Client: How does a small binder grip a surface that mixes acidic side chains with tryptophans and other greasy groups? Burying a charge costs its hydration, while nonpolar patches need a close fit. The target is a RimJ/RimL family protein N-acetyltransferase from Halobacteriales.

Its sequence: MPGATFLEGDRVDLCTIETEDAEFLTEALNDPEVRVPLGIAEPQNETQHEEWIEEEVSSDDGFNLLVVAGDEPIGVINSNWMSERHGHAVMSAWIASDAHGQGYGTDATTTFIDFLIGERRMETVRAEAFAFNEKSNAMLQSIGMERVGTIPNWAFVDGEHHDSHIYAVTADQWRNRD

The starting 72-residue minibinder: MDPEGKSAKELLRILENQIHDFSRDEVYQIAKVFKRKAQKEDDADELYERVSAALARNGFANVFHRLFGPPF

The two are predicted to dock like this:
Amino acid sequence: MPGATFLEGDRVDLCTIETEDAEFLTEALNDPEVRVPLGIAEPQNETQHEEWIEEEVSSDDGFNLLVVAGDEPIGVINSNWMSERHGHAVMSAWIASDAHGQGYGTDATTTFIDFLIGERRMETVRAEAFAFNEKSNAMLQSIGMERVGTIPNWAFVDGEHHDSHIYAVTADQWRNRD
Amino acid sequence: MDPEGKSAKELLRILENQIHDFSRDEVYQIAKVFKRKAQKEDDADELYERVSAALARNGFANVFHRLFGPPF
């Protein structure tokens, strides 16, 4: 059963990550449809995910939330690179493959950006997606983020190097988006 | 080597210059202590960019992603 609801979206809730979620994380992040677009080429077992929850999620150094639809965990959204002084945050997210194509990633991302800008006073939110990840690039653009740069040959996937695209949105752009 | 006894900048220089002296688990432990210490620095963003580059160019991008999150 997912942890406490921290943020409510239209289709998903963003909940606390609890130790029992390690099984879900292990299953999802070893799934090629999830891990390959993320550039993950090493297995991680349940013990490693439990340690991550204890050490990184339970620290006060960022935000790590479970994406939940219909009481089922379906992904993670986080920001672990932030500056409160300068007002910027780098966010990250993934959705389990059986939950793709239902607008959950969009809802989770817009809900989280609302929180970062509105409650954490962020001026700029940043995200990256590998160029070959057409779904993530399209989603980030559809919610109003702009591609502000490209790092050439950043990821090595399936024997080839691929670019990484950098997206950003300012608080003013976010508030005025359609 | 004891990462807790070093500054964030010392740990970063170790990862930039001596990363191959350490096992994968040791690199992860060094990077973890680095992250915790660097967040308190005024120049944390520069330090994070540098550690990202050092880890990626030496085949340890997964270490960075474990600590800061993967791309979308």
């Amino acid at each position: 059963m997912p942890g406490a609801t921290f943020l409510e979206g239209d289709r998903v809730d963003l909940c606390t990550i609890e130790t029992e979620d390690a099984e879900f994380l292990t299953e999802a992040l070893n799934d090629p449809e999830v891990r390959v677009p993320l550039g993950i080429a090493e297995p991680q077992n349940e013990t490693q995910h439990e340690e991550w929850i204890e050490e990184e999620v339970s620290s006060d150094d960022g935000f790590n939330l479970l994406v939940v639809a219909g009481d089922e965990p379906i992904g993670v959204i986080n920001s672990n690179w932030m500056s409160e002084r300068h007002g910027h945050a780098v966010m990250s997210a993934w959705i389990a493959s059986d939950a793709h194509g239902q607008g959950y990633g969009t809802d989770a991302t817009t809900t989280f950006i609302d929180f970062l800008i509105g409650e954490r006073r962020m001026e700029t939110v940043r995200a990256e997606a590998f160029a070959f990840n057409e779904k993530s690039n399209a989603m980030l653009q559809s919610i109003g983020m702009e591609r502000v740069g490209t790092i050439p040959n950043w990821a090595f996937v399936d024997g080839e190097h691929h670019d990484s695209h950098i997206y950003a949105v300012t608080a003013d752009q976010w508030r005025n988006r359609d | 080597m004891d990462p807790e006894g070093k500054s964030a900048k010392e740990l970063l220089r170790i990862l930039e210059n001596q990363i191959h002296d350490f096992s994968r688990d040791e690199v992860y432990q060094i990077a973890k202590v680095f992250k915790r210490k660097a967040q308190k620095e005024d120049d944390a963003d520069e330090l994070y960019e540098r550690v990202s580059a050092a880890l990626a160019r030496n085949g340890f991008a997964n270490v960075f992603h474990r600590l800061f999150g993967p791309p979308f």

Consultant: We can compare each design with the running best, initially that starting sequence. Every structure and outcome here is computed, not measured in a lab. All edits are to the binder.

Client: Lys35 in helix 2 forms a salt bridge with target Glu56, which Leu67 in helix 4 also touches. After Lys35→Tyr/Leu67→Asn, how well is the design expected to bind?

Consultant: Probably far less well than before. It has no reliable predicted placement, so new contacts can't be read. Losing the charge pair, the leucine's packing or both may be responsible.

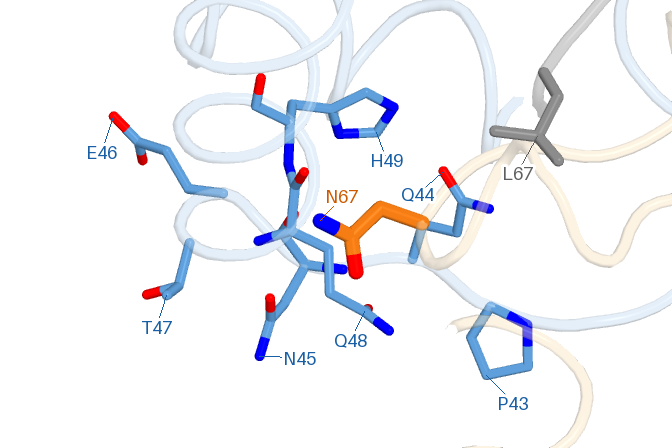
Leu67→Asn overlaid on the earlier design's pose near target residues Pro43 to His49, with the old side chain gray, the new one orange and the target blue. Dashes in these pictures mark polar contacts in a single prediction; some don't hold up in repeat predictions, and the text doesn't count them.

Client: Arg66 touches target Gln44, and the terminal Phe72 nestles among target Met91, Ala127, Met139 and Leu140. Is Arg66→Glu/Phe72→Leu an improvement or a regression?

Consultant: A predicted regression. Leu72 keeps the backbone hydrogen bonds but no longer reaches target Thr109, Ala127, Met139 or Leu140, while Glu66 hydrogen-bonds to Gln44. An underfilled pocket is a plausible cause, though the charge reversal may contribute.

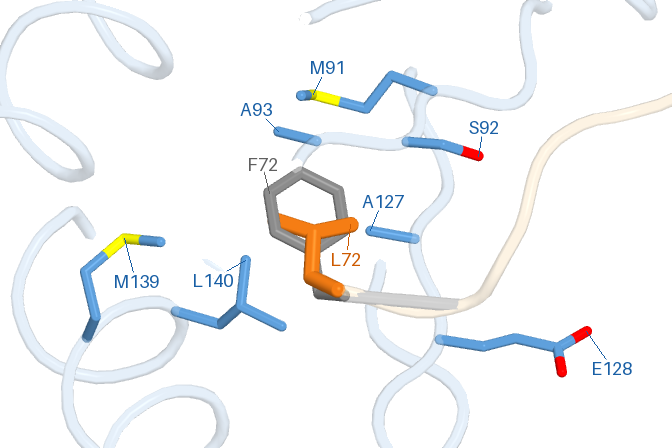
Phe72→Leu among target Met91, Ala127, Met139 and Leu140.

Client: Lys35 pairs with target Glu56, and Asn62 in helix 4 hydrogen-bonds to target Glu42. Verdict on Lys35→Glu/Asn62→Tyr?

Consultant: Strongly detrimental in the prediction, with no trustworthy pose. A carboxylate facing Glu56 would likely be repelled, but the tyrosine's share is unknown.

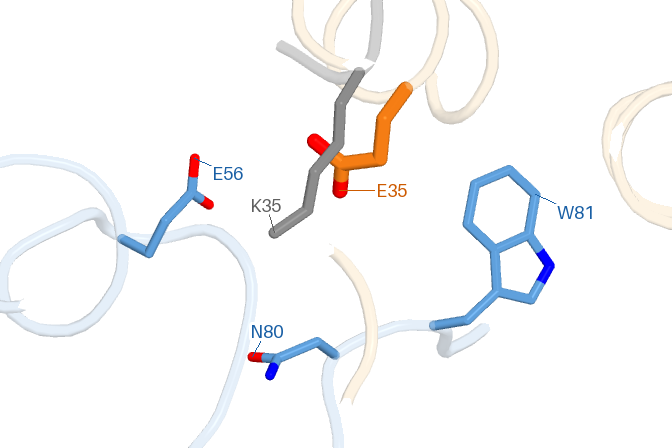
Lys35→Glu beside target Glu56, Asn80 and Trp81.

Client: Arg24 in helix 2 only grazes target Glu42, the partner of Asn62. How is binding expected to change after Arg24→Lys/Asn62→Ser?

Consultant: It is probably better than before, and this becomes the running best. Lys24 forms a salt bridge with Glu42, which Ser62 hardly contacts. Binder Tyr28 gains a hydrogen bond to target Glu56, while binder Lys35 loses its bridge there. The new pairings seem to outweigh the losses.

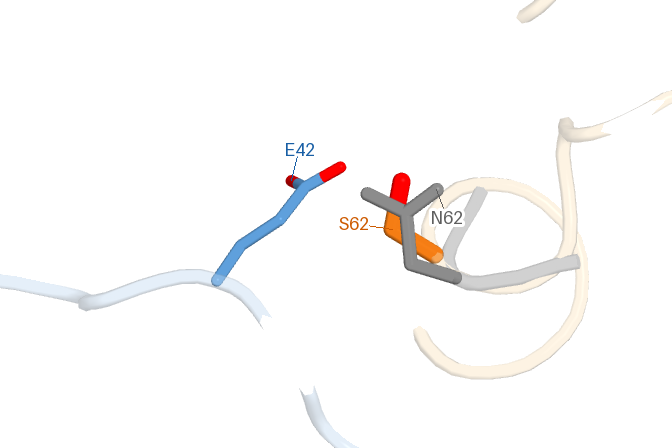
Asn62→Ser next to target Glu42.

Client: The binder's loop residue Asp42 bridges to target Arg85, and Phe68 in helix 4 rests on target Trp81. Is Asp42→Leu/Phe68→Leu a gain or a loss?

Consultant: Neither; it is predicted to perform on par and isn't kept. Leu42 still touches Arg85 and retains the backbone bond to target His86, and Leu68 still meets Trp81. Neither that salt bridge nor that ring appears essential.

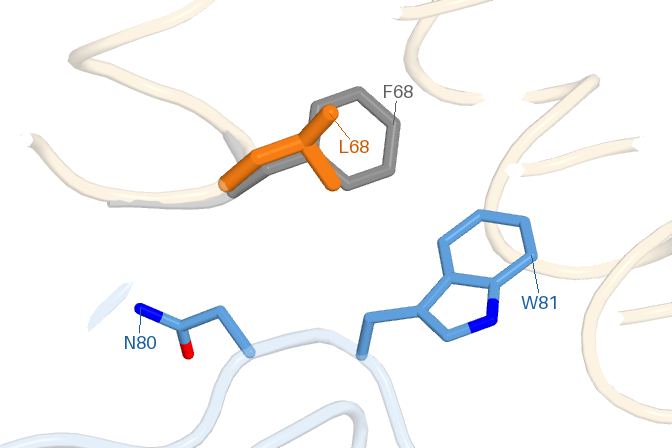
Phe68→Leu beside target Asn80 and Trp81.

Client: Ala56 in helix 3 touches target Trp154, and Pro71 in the tail lies against target Leu38 and Phe130. Verdict on Ala56→Glu/Pro71→Ser?

Consultant: Neutral as modelled, so the running best stands. Both replacements keep those partners, and Ser71 adds hydrogen bonds to the backbone of target Leu38 and Glu128. These may merely offset the loss of proline's rigidity.

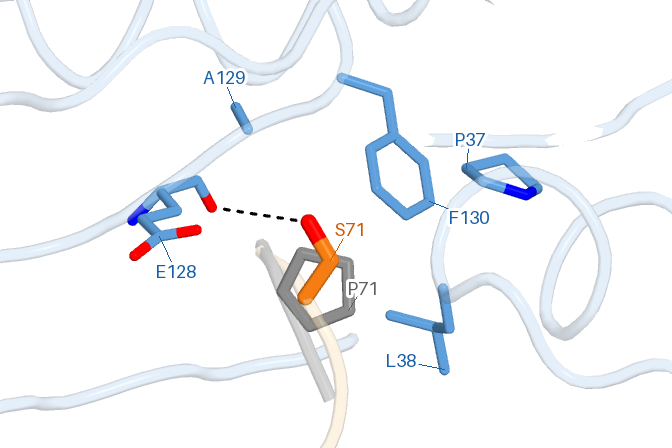
Pro71→Ser with target Leu38, Glu128 and Phe130.

Client: Asp42 pairs with target Arg85, while Tyr48 in helix 3 sits against target Trp81 and Val90. After Asp42→Gln/Tyr48→Trp, what binding is predicted?

Consultant: Probably weaker than before. Gln42 loses Arg85, and Trp48 keeps the tyrosine's partners. Since leucine was tolerated at 42 without a salt bridge, I suspect the lost packing there or the bulkier ring at 48.

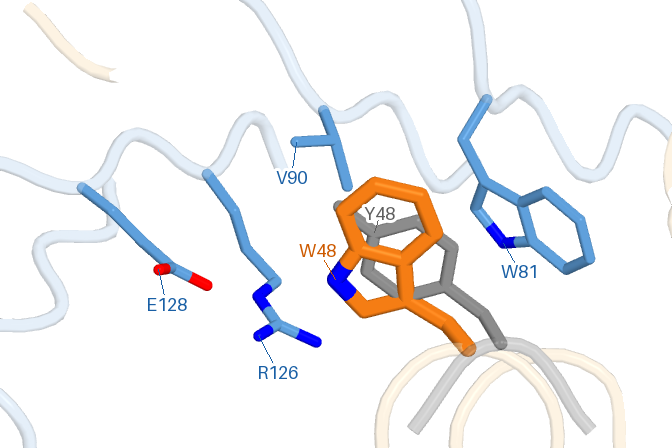
Tyr48→Trp near target Trp81, Val90, Arg126 and Glu128.

Client: Lys24 bridges to target Glu42. Gln39 in helix 2 touches target Trp81 and hydrogen-bonds to the backbone of target Met82. Does Lys24→His/Gln39→Leu improve on the running best or fall behind?

Consultant: It is predicted to fall behind. His24 scarcely reaches Glu42, and Leu39 keeps only the Trp81 contact. Histidine is short and mostly uncharged, and leucine's side chain can't hydrogen-bond, so either edit could matter.

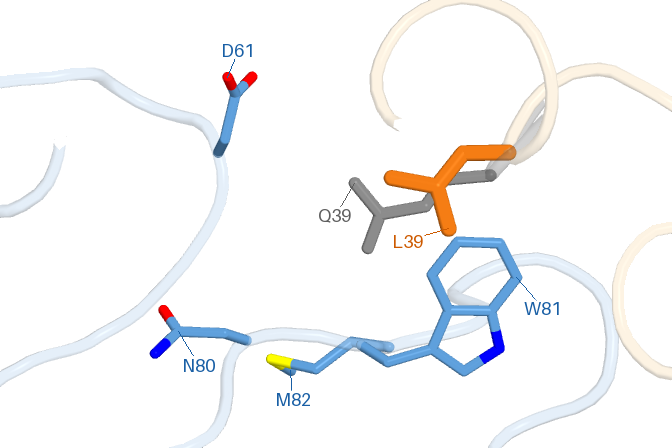
Gln39→Leu with target Asp61, Asn80, Trp81 and Met82.

Client: Phe34 in helix 2 leans on target Trp81, and Ser62 just brushes target Glu42. Verdict on Phe34→Val/Ser62→Glu?

Consultant: Beneficial by prediction, and both edits carry forward. Yet Val34 has no stable target contact, and Glu62 lies against the like-charged Glu42. Binder Lys35 gains a hydrogen bond to target Asn80, but the contacts don't really explain this result.

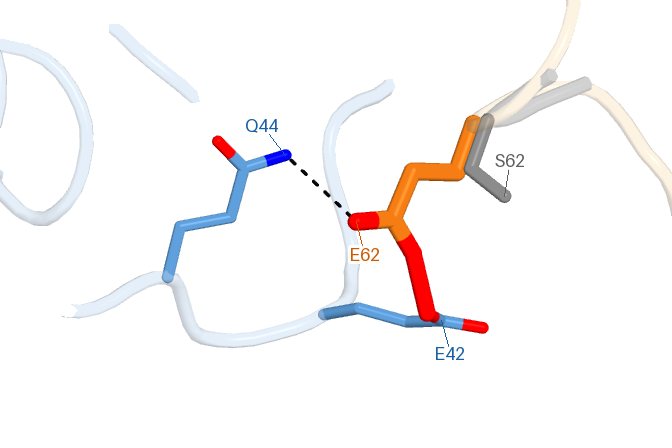
Ser62→Glu beside target Glu42 and Gln44.

Client: Lys32 in helix 2 pairs with target Glu56, and Phe68 meets target Trp81. How well is Lys32→Tyr/Phe68→Tyr expected to bind?

Consultant: Probably much less well than the running best. The tyrosines touch the same partners, but the salt bridge is gone, and binder Lys35 loses its bonds to target Asp61 and Asn80. Weaker charge pairing is a likely cause, although the added hydroxyl at 68 could also hurt.

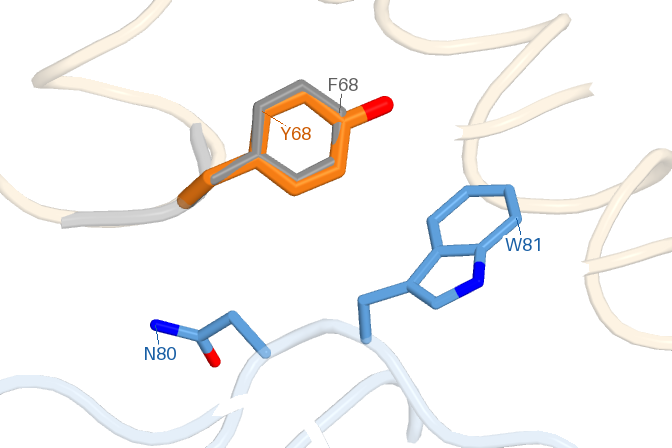
Phe68→Tyr next to target Asn80 and Trp81.

Client: Ala38 in helix 2 touches target Trp81, and Ala56 touches target Trp154. Is Ala38→Gly/Ala56→Val an improvement or a regression?

Consultant: A predicted improvement, and the new running best. Gly38 nearly lets go of Trp81, while binder Ala44 and Leu47 settle against it, Ala44 adding a backbone hydrogen bond. Val56 stays on Trp154. Removing a methyl may let helix 3 approach, and valine may cover its tryptophan better; the two effects can't be separated.

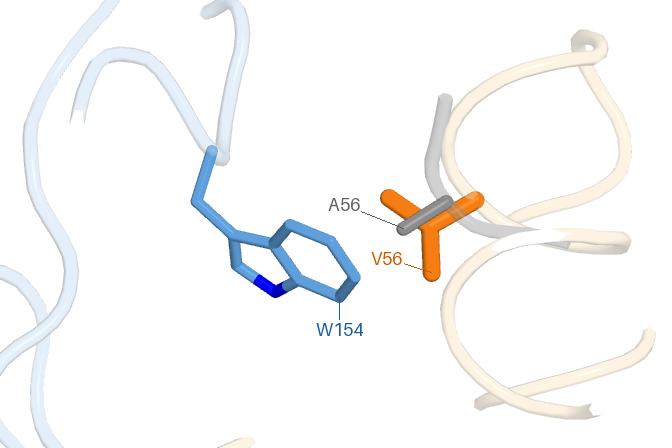
Ala56→Val against target Trp154.

Client: Lys35 now engages target Glu56, Asp61 and Asn80, and Arg57 in helix 3 lies on target Trp154. Verdict on Lys35→Ser/Arg57→His?

Consultant: Detrimental, as computed. His57 keeps Trp154, but Ser35 touches target Trp81 in place of the lysine's partners. A short, neutral side chain presumably can't substitute for an amine reaching between carboxylates.

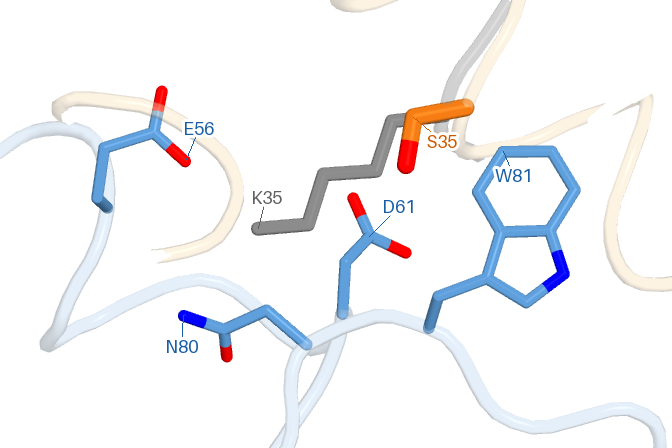
Lys35→Ser with target Glu56, Asp61, Asn80 and Trp81.

Client: Lys32 bridges to target Glu55 and Glu56, and Pro70 in the tail rests on target Leu38. After Lys32→Arg/Pro70→Tyr, how well is the design predicted to bind?

Consultant: Probably about as well as before, so neither edit stays. Arg32 keeps the Glu56 bridge, suggesting that either cation serves. Tyr70 extends to target Leu29 and Ile40, but binder His65 loses Ile40 and binder Pro71 loses Leu38, perhaps an even trade.

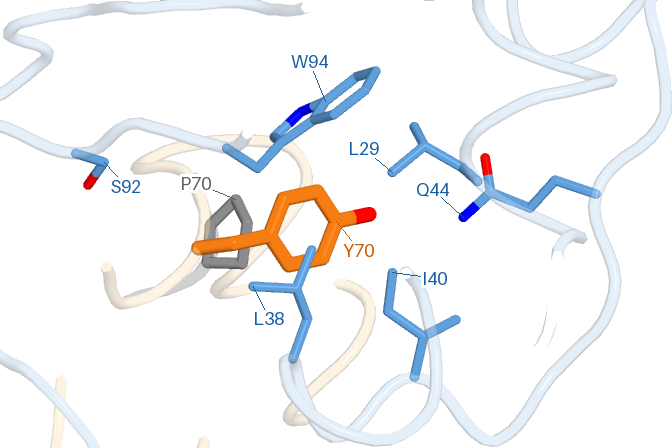
Pro70→Tyr among target Leu29, Leu38, Ile40 and Ser92.

Client: Gln39 hydrogen-bonds to the backbone of target Asp61 and Met82, and Glu62 sits by target Glu42. Is Gln39→Lys/Glu62→Tyr a step forward or back?

Consultant: A step back in the prediction. Lys39 gains a salt bridge with Asp61 but loses the Met82 hydrogen bond, and Tyr62 lies against target Glu42 and Gln44. Binder Ala44 also loses its bond to target Trp81. Those backbone interactions may be worth more than the added charge pair.

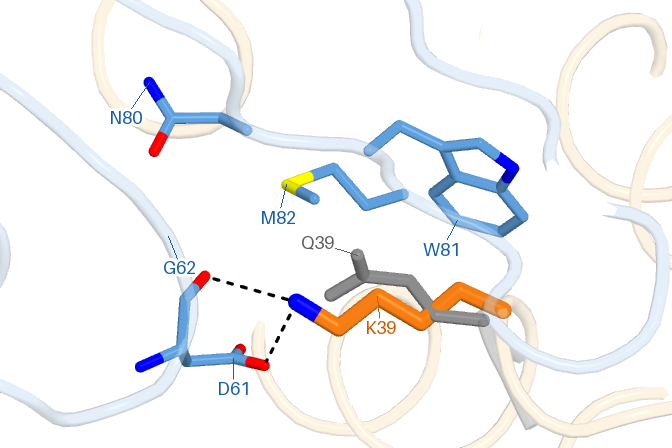
Gln39→Lys near target Asp61, Trp81 and Met82.

Client: Asp42 pairs with target Arg85, and Pro70 contacts target Leu38. Verdict on Asp42→Glu/Pro70→Tyr?

Consultant: Predicted to be neutral, and not carried forward. The binder's new glutamate touches Arg85 without a salt bridge. Tyr70 again reaches target Leu29 and Ile40 while its neighbours give up contacts, so the larger ring seems to redistribute packing.

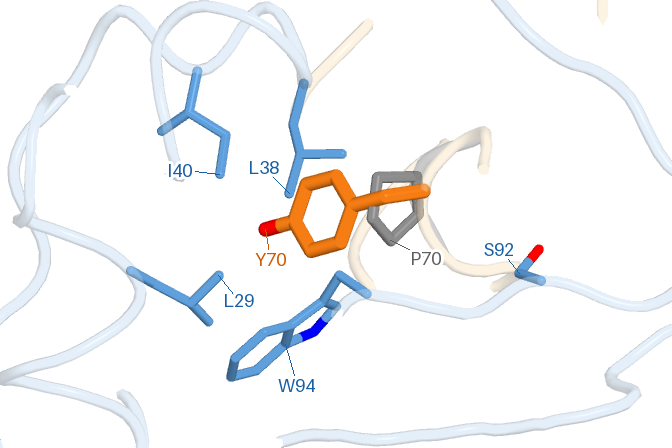
Pro70→Tyr with target Leu29, Leu38, Ile40 and Trp94.

Client: Ala53 in helix 3 touches target Trp154, while Gly69 in the tail skims target Asn78 and Ser92. What binding do you expect after Ala53→Gly/Gly69→Tyr?

Consultant: Probably poorer than before, by the prediction. Tyr69 meets target Trp52, Val76, Asn78 and Trp94, hydrogen-bonding to the last, while Gly53 nearly loses Trp154. The added contacts don't account for the decline. Glycine may loosen helix 3, or the tail may need its flexibility at 69.

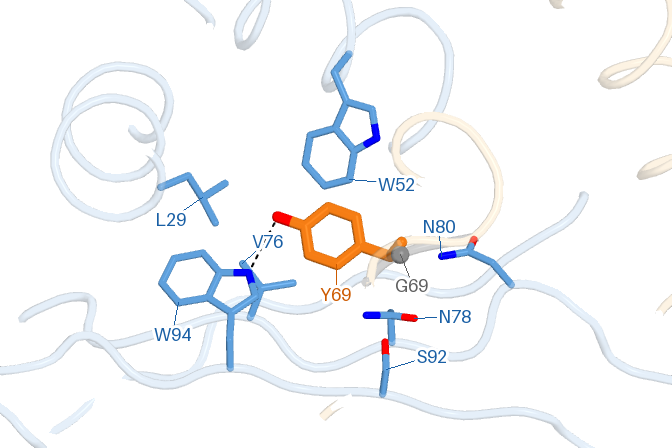
Gly69→Tyr among target Trp52, Val76, Asn78 and Trp94.

Client: Gln39 holds the target backbone at Asp61 and Met82, and Tyr48 spans target Trp81, Val90 and Arg126. Is Gln39→Lys/Tyr48→Ala an improvement or a regression?

Consultant: A large predicted regression. Ala48 keeps only Trp81, Lys39 trades its hydrogen bonds for an Asp61 salt bridge, and binder Lys32 and Lys35 lose their bridges to target Glu56. The earlier Lys39 design suffered less, which points to the missing ring, though the accompanying edits differ.

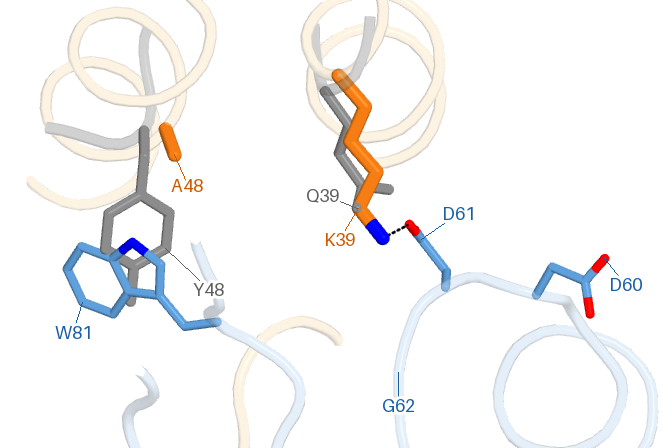
Gln39→Lys/Tyr48→Ala, with the old binder overlaid on the new pose, near target Asp60, Asp61, Gly62 and Trp81.

Client: Leu47 in helix 3 touches target Trp81, and Glu62 remains close to target Glu42. Verdict on Leu47→Val/Glu62→Arg?

Consultant: Neutral as modelled, so the running best stays. Val47 keeps Trp81, and Arg62 forms a salt bridge with Glu42. Binder Ala44 loses its hydrogen bond to Trp81, and binder His65 leaves target Ile40. The effects may cancel, or charge at 62 may matter little.

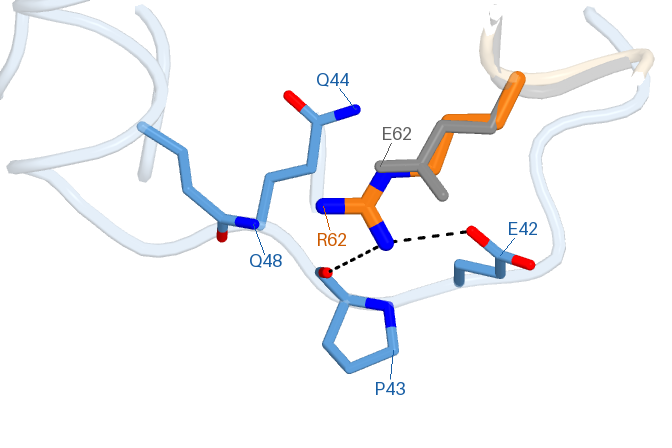
Glu62→Arg beside target Glu42, Pro43, Gln44 and Gln48.

Client: Which design is best overall?

Consultant: The one carrying Arg24→Lys/Phe34→Val/Ala38→Gly/Ala56→Val/Asn62→Glu. It is predicted to bind far better than the start, with a confidently modelled interface.

Its sequence: MDPEGKSAKELLRILENQIHDFSKDEVYQIAKVVKRKGQKEDDADELYERVSAALVRNGFAEVFHRLFGPPF

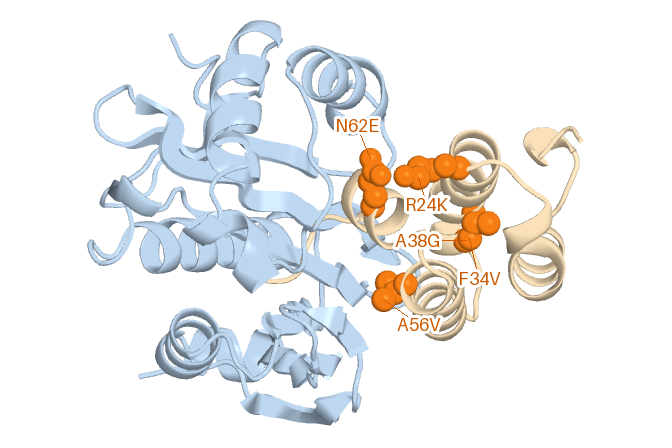
The whole final complex, with the target pale blue, the binder pale orange and the side chains that differ from the start as orange spheres.

Client: What does this target want from a binder?

Consultant: The edits came in pairs, so each position's role is an inference. The predictions favor long, positive side chains along helix 2: Lys24 for target Glu42, lysine or arginine at 32 for target Glu55 and Glu56, and Lys35 between target Glu56 and Asp61. At 39 they favor glutamine, which hydrogen-bonds to the target backbone.

They also favor fitted nonpolar packing. Binder Tyr48 covers target Trp81 and Val90, with Ala44, Leu47 and Phe68 around the same tryptophan and small residues at 34 and 38. Binder Ala53 and Val56 meet target Trp154, and Phe72 fills the pocket lined by target Met91, Met139 and Leu140. Binder positions 42, 62, 70 and 71 look more forgiving.

The predictions argue against removing the helix 2 charges, resizing Tyr48 or shrinking Phe72, and designs with tyrosine at 62, 68 or 69 all fare worse. Extra contacts alone don't ensure better predicted binding, so check what each edit costs its neighbours.